The target is the alpha subunit of phenylalanyl-tRNA synthetase from Flavobacteriaceae.

Target sequence: MKEDIKIPVVEGVYLAAVNAYNEDYRVYDWYAYLINENNYPLETVLVVSKGYDKKDKTSVMRHSLKVLAAKSFAKVELLQPDLLKLNNEFSVSFFAEGKMLHKNFIFKKNTVSNSTAKELPLMQEKGILAD

Starting binder: DEEKKKEFKKMLELMKDMAEDYLELLAEEYDEFADYLEKIADLFDDFIDNGASEENADSFIDKIAKILEELDDEVKEDVAILFKNILEVLKSFQ

Predicted complex (target, then binder):
């Protein structure tokens, strides 16, 4: 749509699935992390996610951050095993540099695993970048 | 021109949708704030429906500022940051 192309392109912002130790249950769990590789902060960050396939949908999950600092990252959501069997779409909105910015990310179903994990921007952990 | 007006209105609708989702999360955390959600949504609707002129933008921001004065400090900062950013975006279209 012509009107949709007026939204600025988001650069330097990534969403990653990271397998990290859950101290409470003493197991490794998958978490979604939002990564800001820019030299400016993201403000009023809203993350909205849903899982789906042809016949199933999850409820919508929401998470907010007042600020995600320049050159930083933050955990935004637990990715439970049942969710990883579905497509997981994340809608990320924020303000930066006097603009409102928005980017959709997707973890395609059955693609989040340790065997496909790669180097991530800014983080020492390996993980899977969302599309 | 007409294309710029369409682009501006679409940006306003996207900003309203994002703002409402963000404020709903604040209302889950701060019970007393939930009473202001409808007021803020109505102010957004009025601003968009009335043509989103500079004069209407000033009125919109003034009404938001009065709501901020009624809020507890904890939630006031979050709402102020949101609307500071909205104002910055609106100014970029002038």

All structures and binding effects described here are computed, not measured.

## Candidate 1

The binder's mutations are Glu3 to Leu, Met11 to Ile, Asp21 to Leu and Tyr22 to Leu. Glu3 and Met11 make little or no contact; Asp21 meets target Leu46 and forms a salt bridge with Arg62, while Tyr22 lies against target Thr44 and Ser64. The candidate is predicted to bind far worse, with no reliable placement on the target. Losing both the charge pair and the aromatic ring may be responsible.

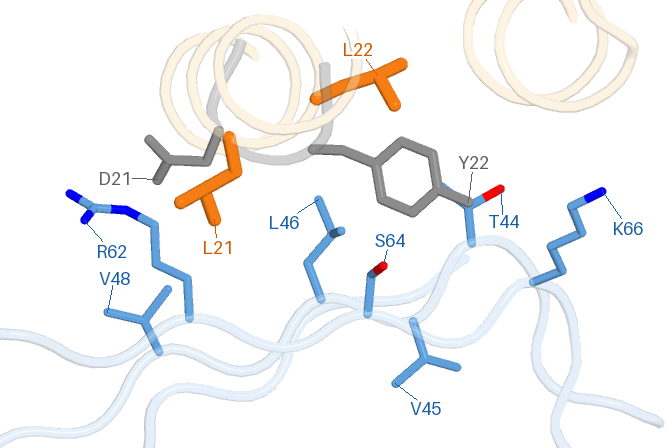
Asp21 to Leu and Tyr22 to Leu near target Thr44, Leu46, Arg62 and Ser64, with old side chains gray, new ones orange and target residues blue. Only one of the repeated predictions is pictured each time, with dashes for its possible hydrogen bonds; the text goes by what most predictions agree on, which may be fewer bonds.

## Candidate 2

Binder Glu24, which pairs with target Arg62, becomes Asn. Predicted binding is worse. Asn24 holds no steady contact, probably because it is too short and lacks the charge.

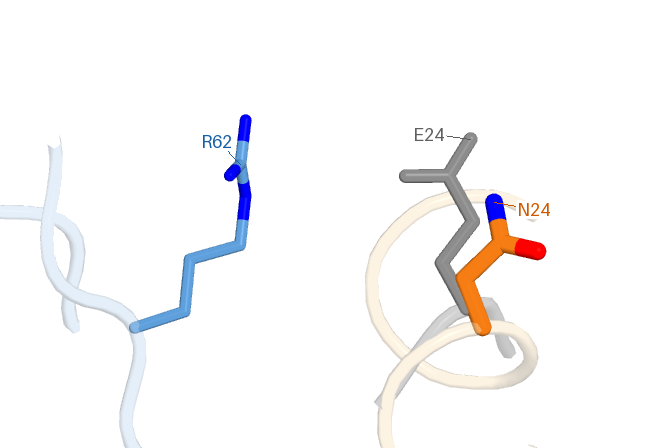
Glu24 to Asn beside target Arg62.

## Candidate 3

This candidate combines Lys10 to Leu, Glu77 to Pro, Asp78 to Leu and Lys84 to Gly. Binder Lys10 is free of the target, Glu77 and Asp78 pair with target Lys66, and Lys84 pairs with target Glu43. It is predicted to bind far worse, and its position is uncertain. Besides removing salt bridges, the mutations put proline and glycine into helix 4, which may destabilize it.

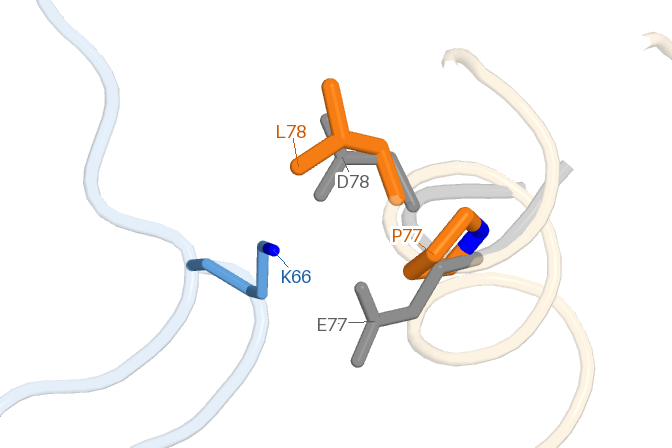
Glu77 to Pro and Asp78 to Leu near target Lys66.

## Candidate 4

The mutations are Met18 to Phe, Asp21 to Arg, Glu77 to Trp and Leu82 to Tyr. On the target, Met18 covers Thr44, Leu46, Ser93 and Phe95; Asp21 meets Leu46 and Arg62; Glu77 pairs with Lys66; and Leu82 touches Thr44 and Phe95.

Far worse binding is predicted, in a different orientation. Arg21 now pairs with target Glu43, Phe18 and Tyr82 reach target Met100, and Trp77 has no partner. Repulsion between Arg21 and target Arg62 could contribute to the shift.

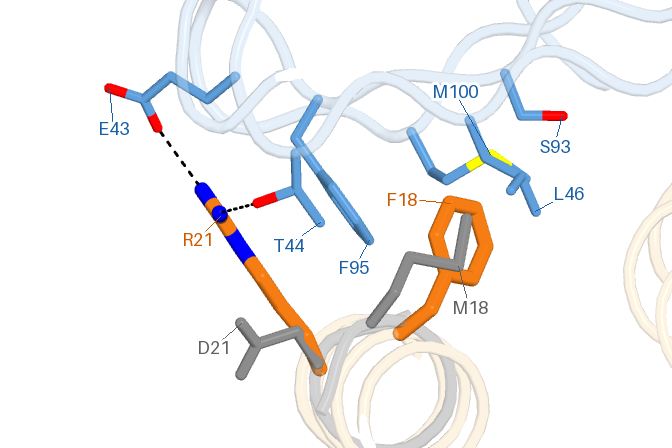
Met18 to Phe and Asp21 to Arg near target Glu43, Ser93, Phe95 and Met100.

## Candidate 5

Here the binder takes Lys6 to Arg, Glu7 to Ala, Leu82 to Asp and Glu88 to Asn. Only Leu82, against target Thr44 and Phe95, has substantial contact. This version is predicted to bind far worse. Asp82 hydrogen-bonds to Thr44 but leaves Phe95, and the binder's Glu24 and Glu77 lose their salt bridges. A charge beside the target's nonpolar ring is a plausible cause.

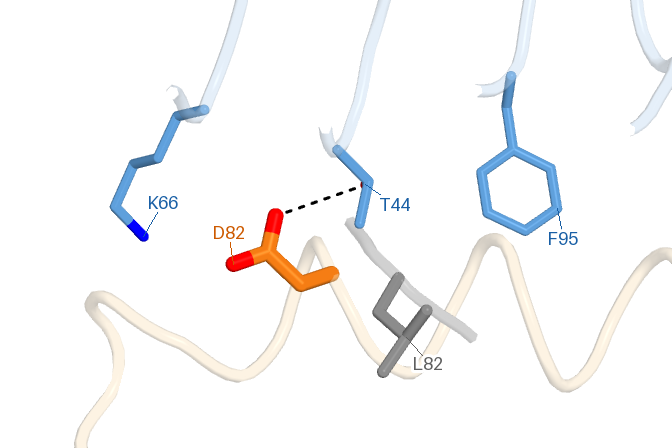
Leu82 to Asp near target Thr44 and Phe95.

## Candidate 6

Lys10 to Ile comes with Leu82 to Tyr and Val89 to Phe. Binder Lys10 has no partner, Leu82 touches target Thr44 and Phe95, and Val89 touches target Phe95 and Lys99. The prediction is for far worse binding. Tyr82 keeps leucine's partners, but Phe89 moves to target Met100, and binder Tyr22 loses target Thr44 and Ser64. The added bulk may displace the helices.

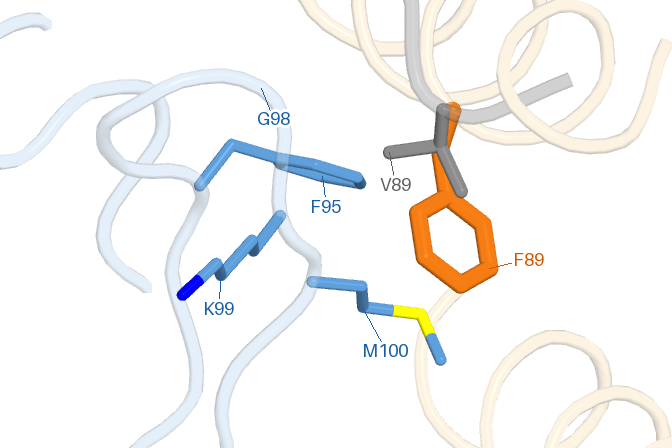
Val89 to Phe near target Phe95, Lys99 and Met100.

## Candidate 7

The mutations are Glu3 to Lys, Asp21 to Leu and Leu82 to Asp. Glu3 is unengaged, Asp21 meets target Leu46 and Arg62, and Leu82 meets target Thr44 and Phe95. The candidate is predicted to bind far worse and finds no dependable pose. Removing an acid near arginine while adding one near phenylalanine probably mismatches both sites.

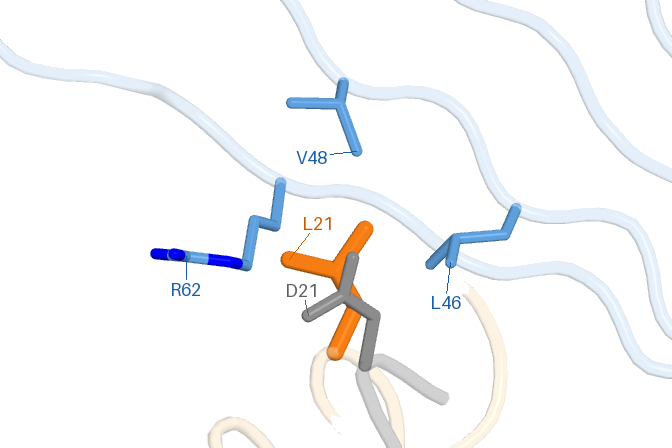
Asp21 to Leu near target Leu46, Val48 and Arg62.

## Candidate 8

Binder Leu25, resting on target Arg62, His63 and Ser64, becomes Ile. The mutant is predicted to bind worse. Its partners are unchanged, so contacts do not explain this; isoleucine's branching near the backbone may suit the helix less well.

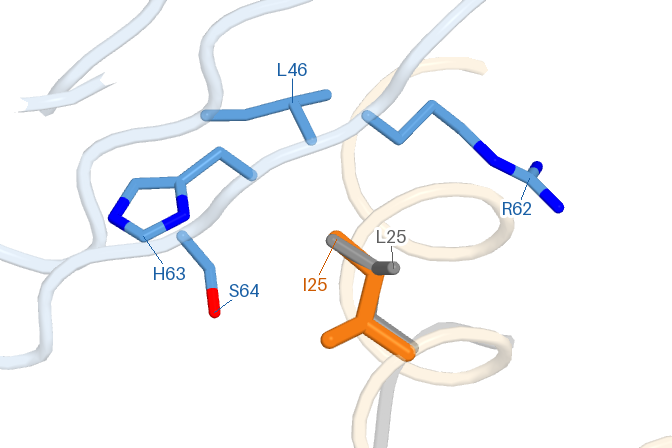
Leu25 to Ile against target Arg62, His63 and Ser64.

## Candidate 9

Glu24 to Met replaces the binder's salt bridge from this position to target Arg62. The candidate is predicted to bind better and becomes the parent sequence. Met24 lies against Arg62, while binder Asp21 still supplies a countercharge. Elsewhere, binder Met18 trades target Thr44 for Met100, and Glu77 releases target Lys66. Unlike asparagine, methionine is long and nonpolar, and probably covers the arginine's hydrocarbon stem.

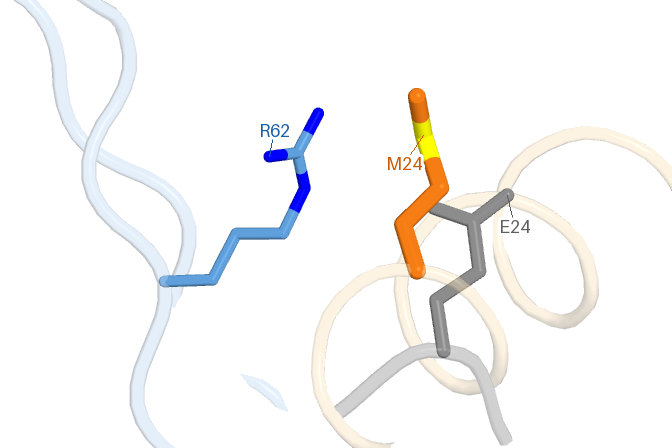
Glu24 to Met beside target Arg62.

## Candidate 10

The new parent receives Lys10 to His, Asp78 to Gln, Leu82 to Glu and Ile86 to Val. On the target, Lys10 grazes Ile7, Asp78 pairs with Lys66, Leu82 now only brushes Thr44 and Phe95, and Ile86 rests on Phe95. Predicted binding is far worse, without a trustworthy pose. The lost salt bridge and poorer nonpolar cover for Phe95 may both matter.

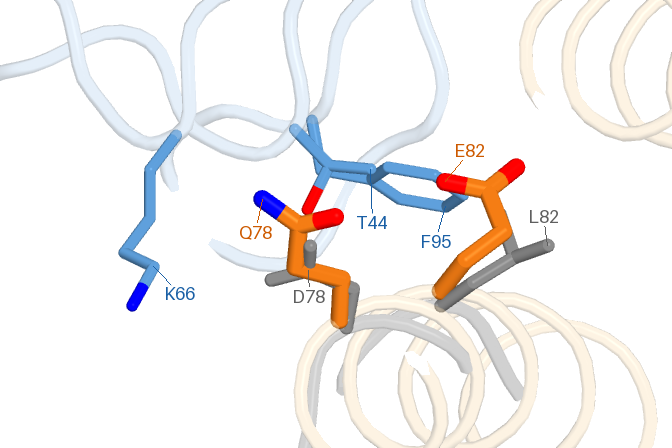
Asp78 to Gln and Leu82 to Glu near target Thr44, Lys66 and Phe95.

## Candidate 11

This candidate carries Asp21 to Trp, Val89 to Ala and Phe93 to Trp. Their target partners are Val48 and Arg62 for Asp21, Phe95 and Lys99 for Val89, and Ile5 for Phe93. It is predicted to bind worse. Trp21 touches target Leu46 and Arg62, Ala89 keeps its partners, and Trp93 merely grazes target Lys6. Arg62 loses both the Asp21 charge and contact with binder Met24, a likely cost.

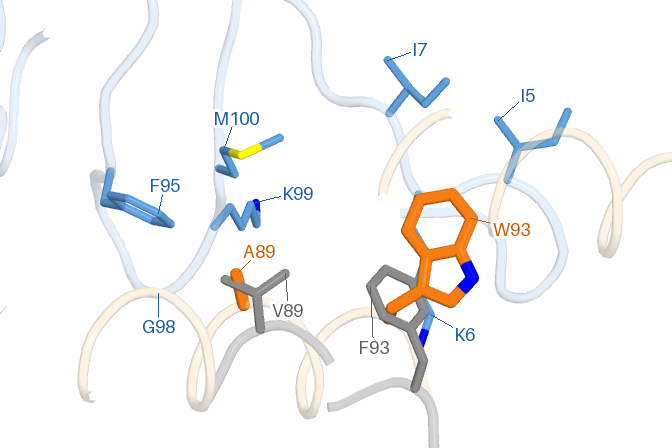
Val89 to Ala and Phe93 to Trp near target Ile5, Lys6, Phe95 and Lys99.

## Candidate 12

Binder Lys4, which lightly touches the target's N-terminal residues, becomes Asn. Worse binding is predicted, although Asn4 contacts target Ile5 and hydrogen-bonds to its backbone. These contacts leave the result unexplained; lysine's charge may suit the nearby target Glu3 and Asp4.

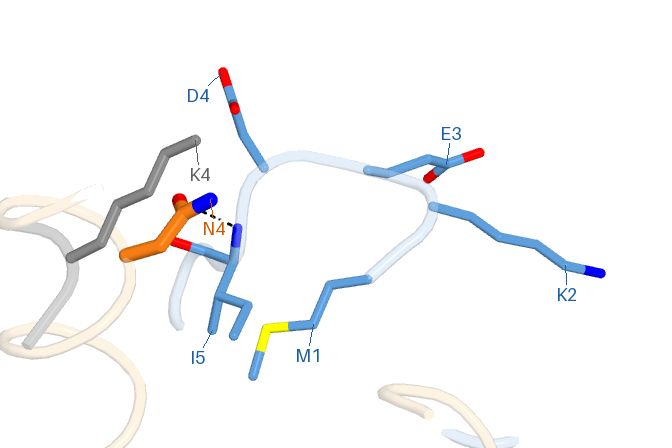
Lys4 to Asn beside target Met1 through Ile5.

## Candidate 13

The mutations are Asp1 to Trp, Phe8 to Trp and Met24 to Gln. Binder Asp1 has no partner, Phe8 touches target Ile5, and Met24 touches target Arg62. The combination is predicted to bind far worse. Neither tryptophan engages the target, though Gln24 stays on Arg62. Losing the Ile5 contact and making position 24 polar may each contribute.

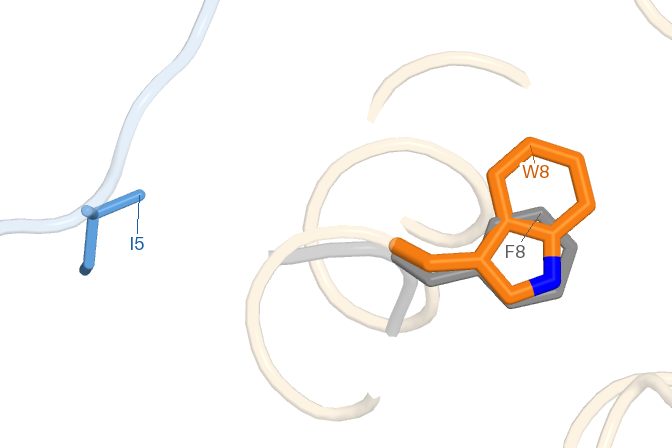
Phe8 to Trp near target Ile5.

## Candidate 14

Asp21 to Glu joins Leu25 to Tyr, Asn85 to Leu and Lys91 to Arg. On the target, Asp21 meets Val48 and Arg62; Leu25 covers Arg62, His63 and Ser64; Asn85 touches Phe95 and hydrogen-bonds to Thr44; and Lys91 grazes Lys2.

Better binding is predicted, and all four mutations enter the parent sequence. Glu21 keeps the salt bridge, Tyr25 additionally reaches target Leu46, and Arg91 makes no steady contact. Leu85 gives up the hydrogen bond and lies on target Phe95, as does binder Leu82 again. Broader nonpolar packing may explain the gain, though no mutation is isolated.

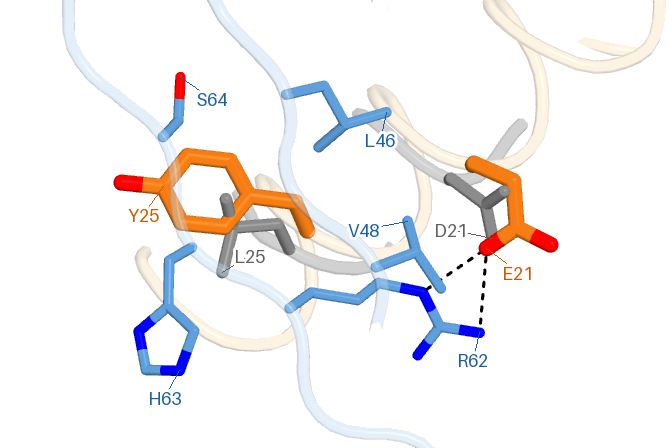
Asp21 to Glu and Leu25 to Tyr near target Leu46, Val48, Arg62, His63 and Ser64.

## Candidate 15

The mutations are Phe8 to Tyr, Leu82 to Phe and Phe93 to Ile. In the current parent, Phe8 and Phe93 have no steady partners, and Leu82 touches target Phe95. This candidate is predicted to bind better and takes over as the parent sequence. Tyr8 reaches target Met1 and Ile5, Ile93 also meets Ile5, and Phe82 rests on Phe95. Both the N-terminal contacts and the pairing of aromatic rings may help.

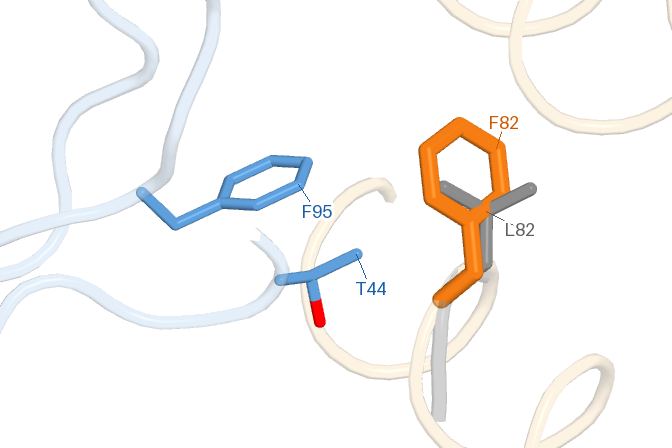
Leu82 to Phe near target Thr44 and Phe95.

## Candidate 16

Binder Glu21, which touches target Val48 and pairs with Arg62, returns to Asp. Predicted binding is about the same, and the parent is retained. Asp21 keeps both partners, although binder Tyr25 loses target Leu46 and Leu85 loses target Glu43. Either acid appears to serve.

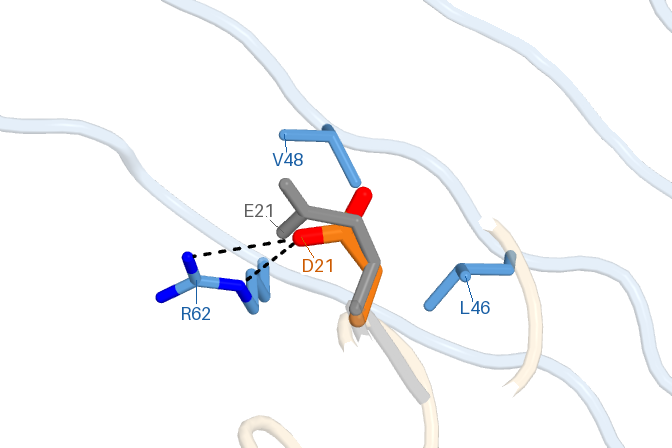
Glu21 to Asp near target Leu46, Val48 and Arg62.

## The final design

Candidate 15 is the best overall, predicted to bind far better than the start, with a confidently modelled interface. It carries Phe8 to Tyr, Asp21 to Glu, Glu24 to Met, Leu25 to Tyr, Leu82 to Phe, Asn85 to Leu, Lys91 to Arg and Phe93 to Ile.

Final binder: DEEKKKEYKKMLELMKDMAEEYLMYLAEEYDEFADYLEKIADLFDDFIDNGASEENADSFIDKIAKILEELDDEVKEDVAIFFKLILEVLRSIQ

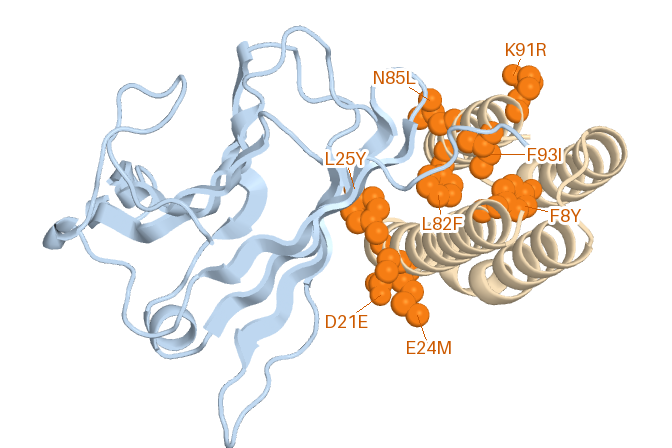
The final complex, with the target pale blue, the binder pale orange and the mutated side chains as orange spheres.

The predictions favor nonpolar cover for target Phe95 and Met100, supplied by binder Met11, Leu14, Met15 and Met18 on helix 1 and Phe82, Leu85, Ile86 and Val89 on helix 4. Around target Arg62 they favor a mixture: either acid at binder position 21, methionine at 24, and tyrosine rather than isoleucine at 25, with Glu28 adding a salt bridge. At the edges, binder Tyr22 covers target Thr44 and Leu46, Asp78 pairs with target Lys66, and Tyr8 and Ile93 meet target Ile5.

Asparagine at binder position 4 or 24 and isoleucine at 25 are each disfavored alone. Acids at 82, loss of the acid at 21, phenylalanine at 89, and proline or glycine in helix 4 also look worth avoiding, though that evidence comes only from combined mutations.